The target is the transcriptional regulator MraZ from a Clostridiales bacterium.

Target sequence: MARFINKMDAKGRIFIPAKLRDQIGSPMFVTLNQDKGYLSIYSNDRFQGIVEQFSKIPMTNPKIRHARRQIIGEALECDMDGQGRISVSSELWNRIGAAPSDEICIYQIEKDVLEICTKKYYDAVSETAEQESIDLDGYEITGL

Starting binder sequence: MPPLTEEQVDRLYKQYERELIELYARGKPNSPEYRELRRQFQELLRSNGMAEDFEEEMAFIERVGRAQ

The predicted pose of the binder on its target:
Amino acid sequence: MARFINKMDAKGRIFIPAKLRDQIGSPMFVTLNQDKGYLSIYSNDRFQGIVEQFSKIPMTNPKIRHARRQIIGEALECDMDGQGRISVSSELWNRIGAAPSDEICIYQIEKDVLEICTKKYYDAVSETAEQESIDLDGYEITGL
Amino acid sequence: MPPLTEEQVDRLYKQYERELIELYARGKPNSPEYRELRRQFQELLRSNGMAEDFEEEMAFIERVGRAQ
Repeated sequence: MARFINKMDAKGRIFIPAKLRDQIGSPMFVTLNQDKGYLSIYSNDRFQGIVEQFSKIPMTNPKIRHARRQIIGEALECDMDGQGRISVSSELWNRIGAAPSDEICIYQIEKDVLEICTKKYYDAVSETAEQESIDLDGYEITGL
Repeated sequence: MPPLTEEQVDRLYKQYERELIELYARGKPNSPEYRELRRQFQELLRSNGMAEDFEEEMAFIERVGRAQ
């Protein structure tokens, strides 16, 4: 369920809801989610914890190498500007089908973890898509 | 010849990755040290059936190195 709705501007910026700004902090990290309709936003501490957890998993597992390239390798470090906005790359927006002027649903999953999707995606039930997925192959990464 | 164990491959993988990221972050991707480590990493992957990942793993390393 959407907690907040903000519009993406022409430069790919969205407001972080004021209620969420202290918990998420700056910088924050925007990256891919296991659900392809979403991006995840992590506090700096949460993201570094995810990085640390991946460092303990054998790199001989191709699914783990792929998951790491997606979650860590595609992550964008974002600073909040003086108005509480972050600039997300067009590459990340494109991964969830978002374009300027779209309404973006923002969910607080944990105190320092947000997930975002387009309102169009939220309104539509999306079954499994034939797209590349993240598979942790039975390993646990806490805080995702 | 005896192949590396899975644990040895993992350890070397992580070691090469860390060193390559560090050199890239310090602006040295054209250094002889970077080129030699890159070659050794590529050989590790090739010798262990992971050659297909090499270009994607180098892209990851460079992306992380740029973010430093």

Every structure and outcome here comes from computation, and none is measured in an experiment.

Round 1 makes the swap Asp10Ile, which in this binder is predicted to reduce binding sharply. Asp10, on the binder's first helix, rests against the target's Pro58 and hydrogen bonds to the backbone of its Met59, both in a loop. Isoleucine's side chain cannot form that bond, a plausible reason why the variant finds no reliable placement on the target. The starting design remains the baseline.

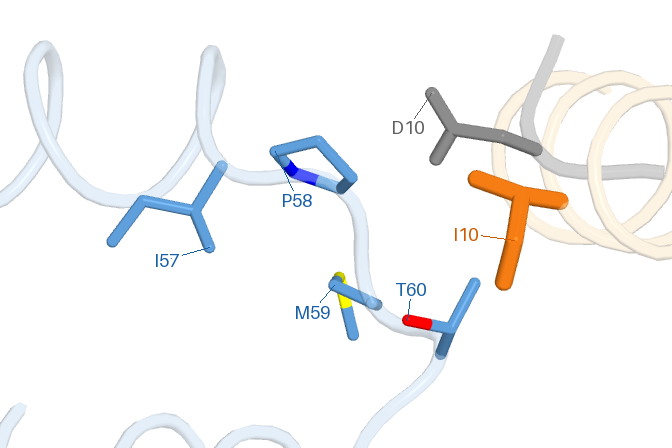
Asp10Ile beside target residues Ile57 to Thr60, with the old side chain in gray, the new one in orange and the target's residues in blue. Each close-up shows one of several predicted models, with close polar atoms joined by dashes; some don't hold up in repeat predictions, and the text doesn't count them.

Round 2 pairs Lys14Glu with Met50Asp, and together they probably impair binding, according to the prediction. On the first helix, Lys14 donates hydrogen bonds to the backbone of the target's Ser55 and Ile57. Glutamate cannot, and keeps only the packing against target Met59. On the third helix, Asp50 retains methionine's contact with target Arg65 and adds a salt bridge, while the binder's Tyr13 loses touch with that arginine. The lost backbone bonds may outweigh the new charge pair, but neither swap is tested alone, and neither is kept.

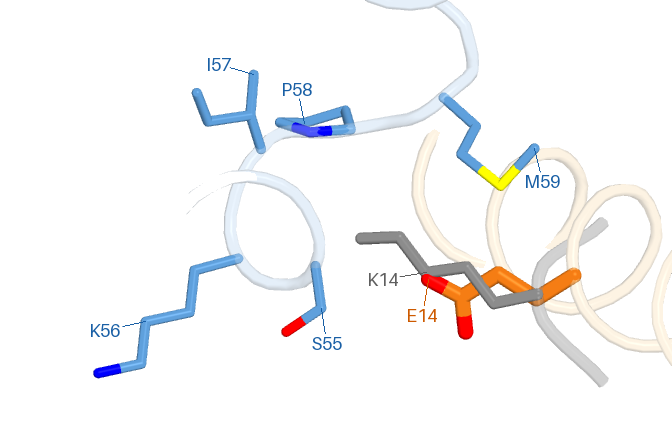
Lys14Glu with the target's Ser55, Lys56, Ile57, Pro58 and Met59.

In round 3, Asp10Tyr with Tyr13Glu renders the modelled binder far less sticky toward the target. Position 10 trades its short hydrogen-bonding group for a bulky ring, while position 13 loses the ring that lies against target Met59 and Arg65. No dependable complex emerges, and either change could be responsible. The baseline stands.

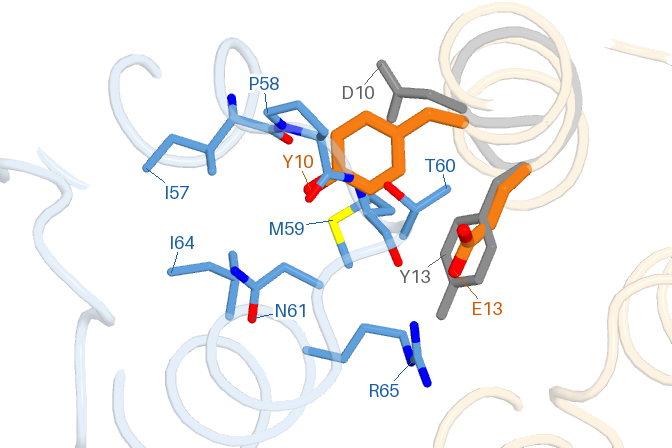
Asp10Tyr and Tyr13Glu, overlaid on the baseline's pose, near the target's Pro58, Met59, Thr60 and Arg65.

Round 4 tries Asp10Asn, which in this binder does not appreciably alter predicted binding. Asparagine is about the size of aspartate, and it preserves both the packing on target Pro58 and the hydrogen bond to the Met59 backbone, although a few contacts shift elsewhere. This suggests that position 10 needs a small polar group more than a negative charge. With no gain, Asp10 stays.

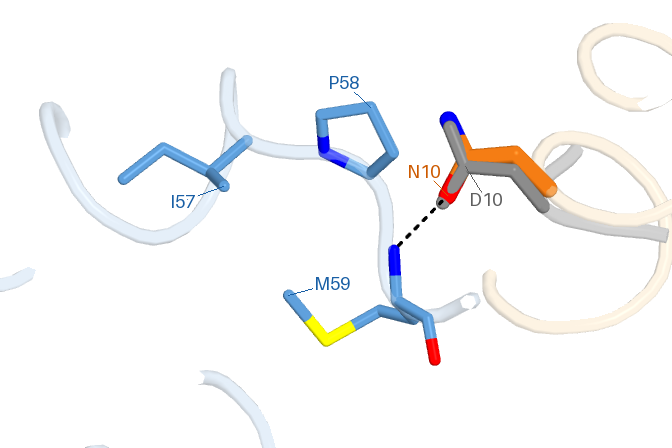
Asp10Asn with the target's Ile57, Pro58 and Met59.

Round 5 combines Asp53Ile and Phe60Glu, which probably impair binding severely, since the model can no longer settle on a complex. Both sit on the binder's third helix. Asp53 forms salt bridges with target Arg65 and Arg69, while Phe60 lies across Arg68, Arg69, Ile72 and Gly73 of the same target helix. The pair removes a charge partner and a broad nonpolar contact at once, so the blame cannot yet be divided. Both are discarded.

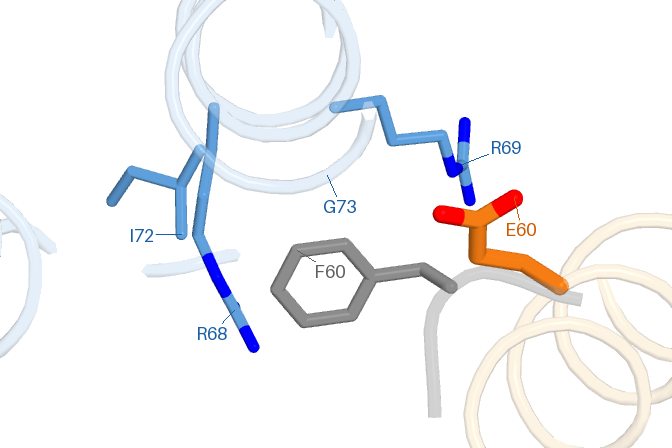
Phe60Glu with the target's Arg68, Arg69, Ile72 and Gly73.

In round 6, Tyr13Asn with Glu56Val makes the binder much less sticky in the prediction. Asparagine is probably too small to cover target Met59 and Arg65 as tyrosine does. On the third helix, Glu56 packs against target Arg69 and pairs with its charge, and valine cannot supply that pairing. The variant has no trustworthy pose to show which change matters, and the baseline is unchanged.

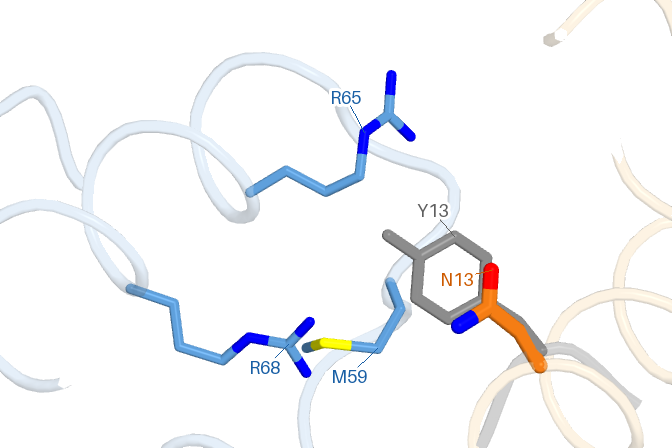
Tyr13Asn with the target's Met59, Arg65 and Arg68.

Round 7 tests Asp10Ala, which in this binder greatly reduces computed binding and leaves its placement uncertain. Alanine is small, so crowding is an unlikely explanation. Isoleucine and alanine both lack a side chain that can hydrogen bond to the backbone of target Met59, whereas aspartate and asparagine have one. That bond is therefore the likely requirement, and Asp10 is retained.

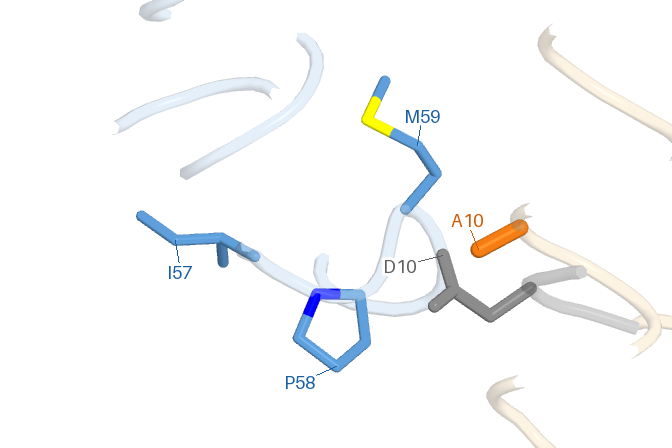
Asp10Ala with the target's Ile57, Pro58 and Met59.

Round 8 makes Phe60Glu alone, and the prediction is that it probably impairs binding badly. With target Arg68 and Arg69 so close, an acid might look suitable. However, the phenylalanine ring also covers Ile72 and Gly73, and arginine itself offers a hydrocarbon stem to pack against. Glutamate apparently cannot replace that contact, and no convincing complex forms. This swap would suffice to explain round 5, and it is dropped.

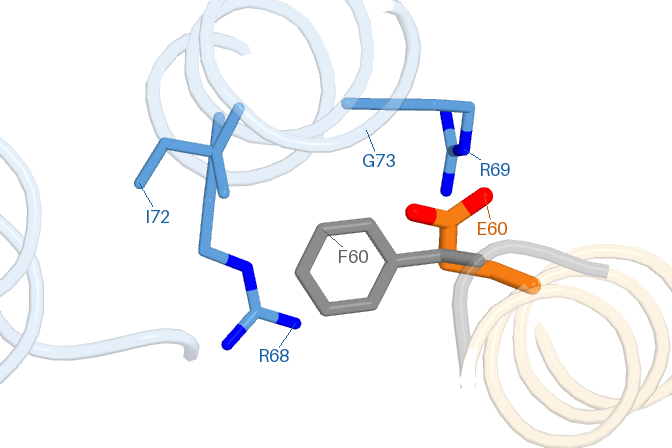
Phe60Glu against the target's Arg68, Arg69, Ile72 and Gly73.

In round 9, Asp53Ile with Glu56Trp leaves the modelled binder far less sticky, with no well-defined position on the target. The original acids both pair with target Arg69, and Asp53 also reaches Arg65. Nonpolar replacements give up those salt bridges, and tryptophan adds considerable bulk. Lost charge, crowding or both could be at work. The baseline stays.

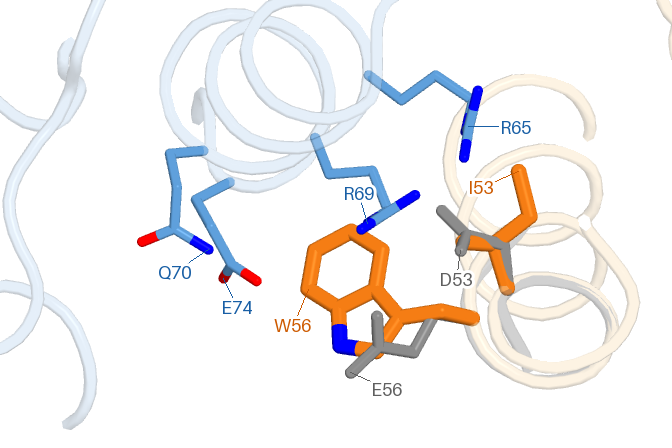
Glu56Trp and Asp53Ile, overlaid on the baseline's pose, with the target's Arg65, Arg69, Gln70 and Glu74.

Round 10 tries Asp53Glu, which in this binder leaves predicted binding about the same. Glutamate is one methylene longer but still forms the salt bridges to target Arg65 and Arg69. These long, flexible partners seem able to accommodate either acid. The baseline keeps Asp53.

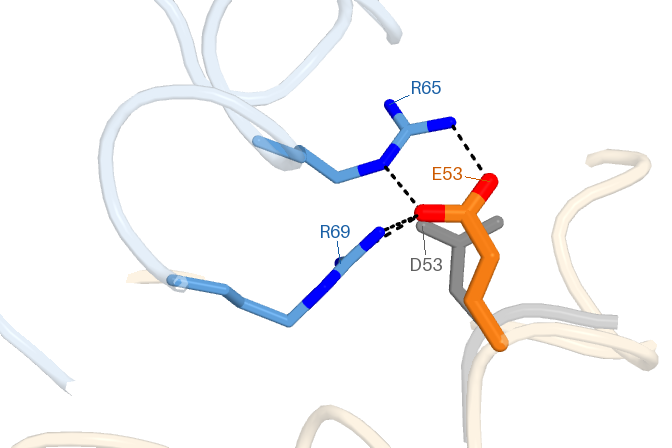
Asp53Glu with the target's Arg65 and Arg69.

Round 11 makes Glu17Asp, which probably improves binding, as the model has it. This first-helix position forms a salt bridge with target Arg68 both before and after the swap. Elsewhere, the binder's Tyr13 gains a hydrogen bond to target Arg69, while its Glu57 and Arg63 lose some packing. A shorter acid may hold the charge pair with less freedom of movement, though the contacts do not establish the cause. This variant becomes the baseline.

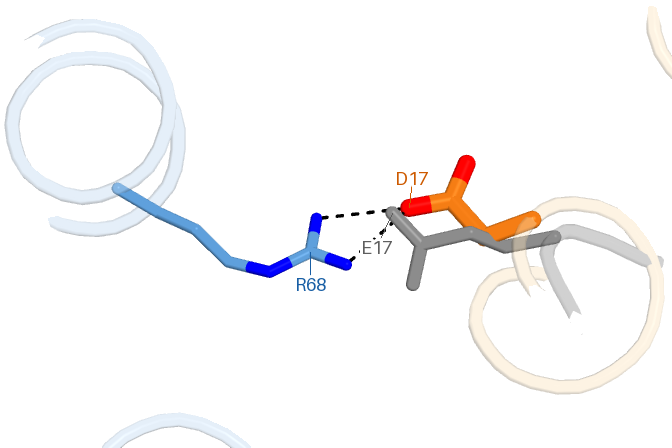
Glu17Asp with the target's Arg68.

In round 12, Glu56Asp with Phe60Trp renders the binder much less sticky by prediction. Both swaps conserve chemistry but change size. Aspartate has less reach toward target Arg69, and tryptophan may be too large for the patch that Phe60 occupies between Arg68 and Gly73. With no reliable complex to inspect, both explanations remain guesses. Neither swap is carried forward.

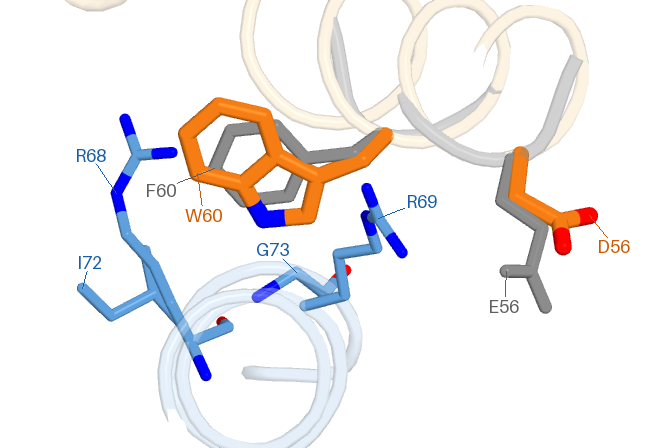
Phe60Trp and Glu56Asp, overlaid on the baseline's pose, with the target's Arg68, Arg69, Ile72 and Gly73.

Round 13 pairs Leu45Met with Glu56Ala, which in this binder boosts predicted binding. Position 45, on the second helix, has no lasting contact with the target as either residue. Ala56 still packs against target Arg69 but gives up the salt bridge, so that bridge appears dispensable. The binder's Arg63 regains its packing on target Gly73, while its Tyr13 loses the bond to Arg69. Alanine favors helices and might steady this one, but the contacts do not explain the gain, and neither swap can claim it alone. Both join the baseline.

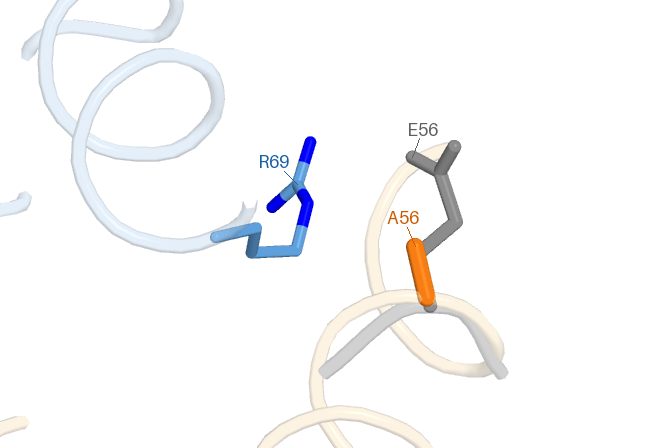
Glu56Ala with the target's Arg69.

Round 14 combines Leu20Met and Glu57Asp, which in the model probably improve binding. Position 20, on the first helix, stays clear of the target. On the third helix, Glu57 bridges target Arg68 and Arg69, whereas Asp57 bridges Arg65 and Arg69. The shorter acid may fit this arginine cluster better, although an indirect effect of Met20 cannot be excluded. Both swaps are kept.

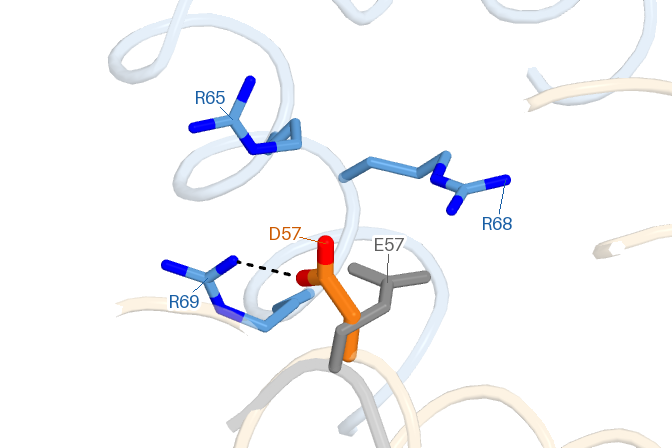
Glu57Asp with the target's Arg65, Arg68 and Arg69.

In round 15, Ser47Arg renders the modelled binder no more or less sticky. The position lies on the second helix, and neither serine nor arginine makes a persistent contact with the target. The added positive charge is presumably too far from the target's arginines to matter. Ser47 stays.

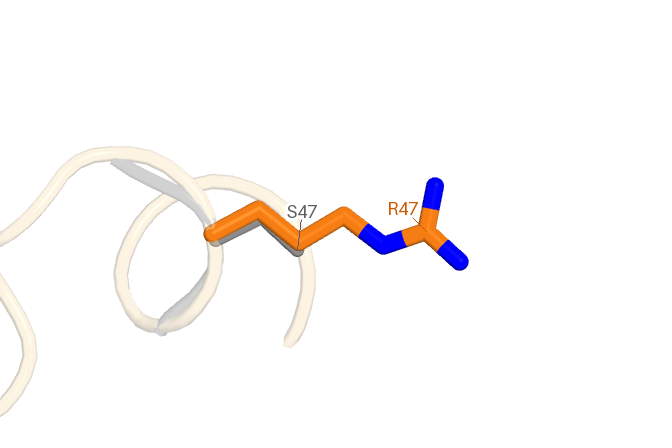
Ser47Arg, with no target residue near enough to be drawn.

Round 16 pairs Tyr13Phe with Pro29Ser, which in this binder does not noticeably alter predicted binding. In the current baseline, Tyr13 lies against target Met59 and Arg65 and hydrogen bonds to Arg68. Phenylalanine keeps the packing and simply leans on Arg68, which also gains a salt bridge from the binder's Asp57. Position 29, in a binder loop, is off the interface. The ring at position 13 thus seems to matter more than its hydroxyl. Neither swap is adopted.

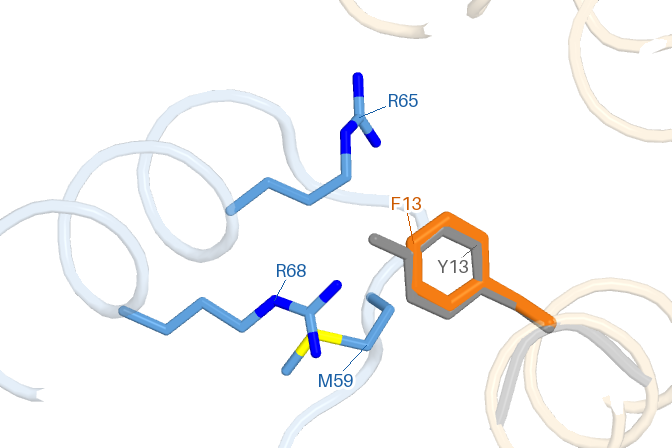
Tyr13Phe with the target's Met59, Arg65 and Arg68.

The best design is the baseline from round 14, carrying Glu17Asp, Leu20Met, Leu45Met, Glu56Ala and Glu57Asp. It is predicted to bind far better than the starting design, and its interface is modelled with confidence.

Final binder sequence: MPPLTEEQVDRLYKQYDREMIELYARGKPNSPEYRELRRQFQELMRSNGMAEDFEADMAFIERVGRAQ

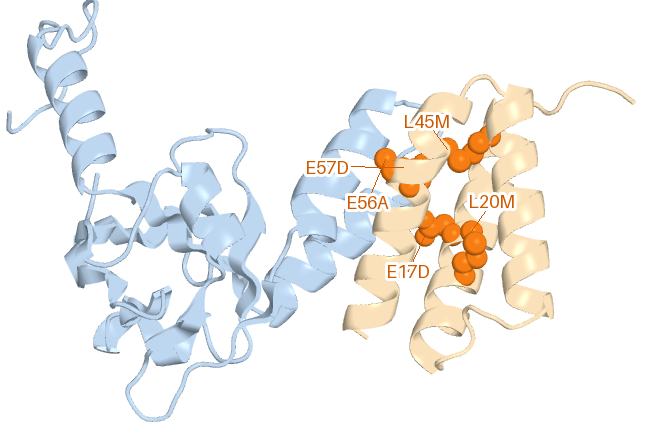
The whole final complex, with the target in pale blue, the binder in pale orange and the side chains that differ from the start as orange spheres.

Along the target's loop from Ile57 to Thr60, the predictions favor backbone hydrogen bonds combined with nonpolar packing. Binder position 10 does best with aspartate or asparagine, and position 13 with tyrosine or phenylalanine. Lys14 seems worth keeping as a hydrogen bond donor, though it is only changed as part of a pair. The binder's Glu6 and Val9 contact target Thr60 but go untested.

Along the target's helix, the predictions favor acids facing Arg65, Arg68 and Arg69: aspartate at binder position 17, either acid at 53, and aspartate at 57, the last supported only by a paired swap. Position 56 can do without a charge and accepts alanine. Phenylalanine at 60 covers the patch that extends to target Ile72 and Gly73, and the binder's Arg63, also untested, bonds to the Gly73 backbone.

The clearest things to avoid are a nonpolar residue at binder position 10 and glutamate in place of Phe60. Removing the ring at 13, removing the acid at 53 and enlarging the ring at 60 are also suspect, although each appears only alongside another swap. Even on this arginine-rich surface, the predictions favor keeping aromatic packing and backbone bonds over trading them for more negative charge.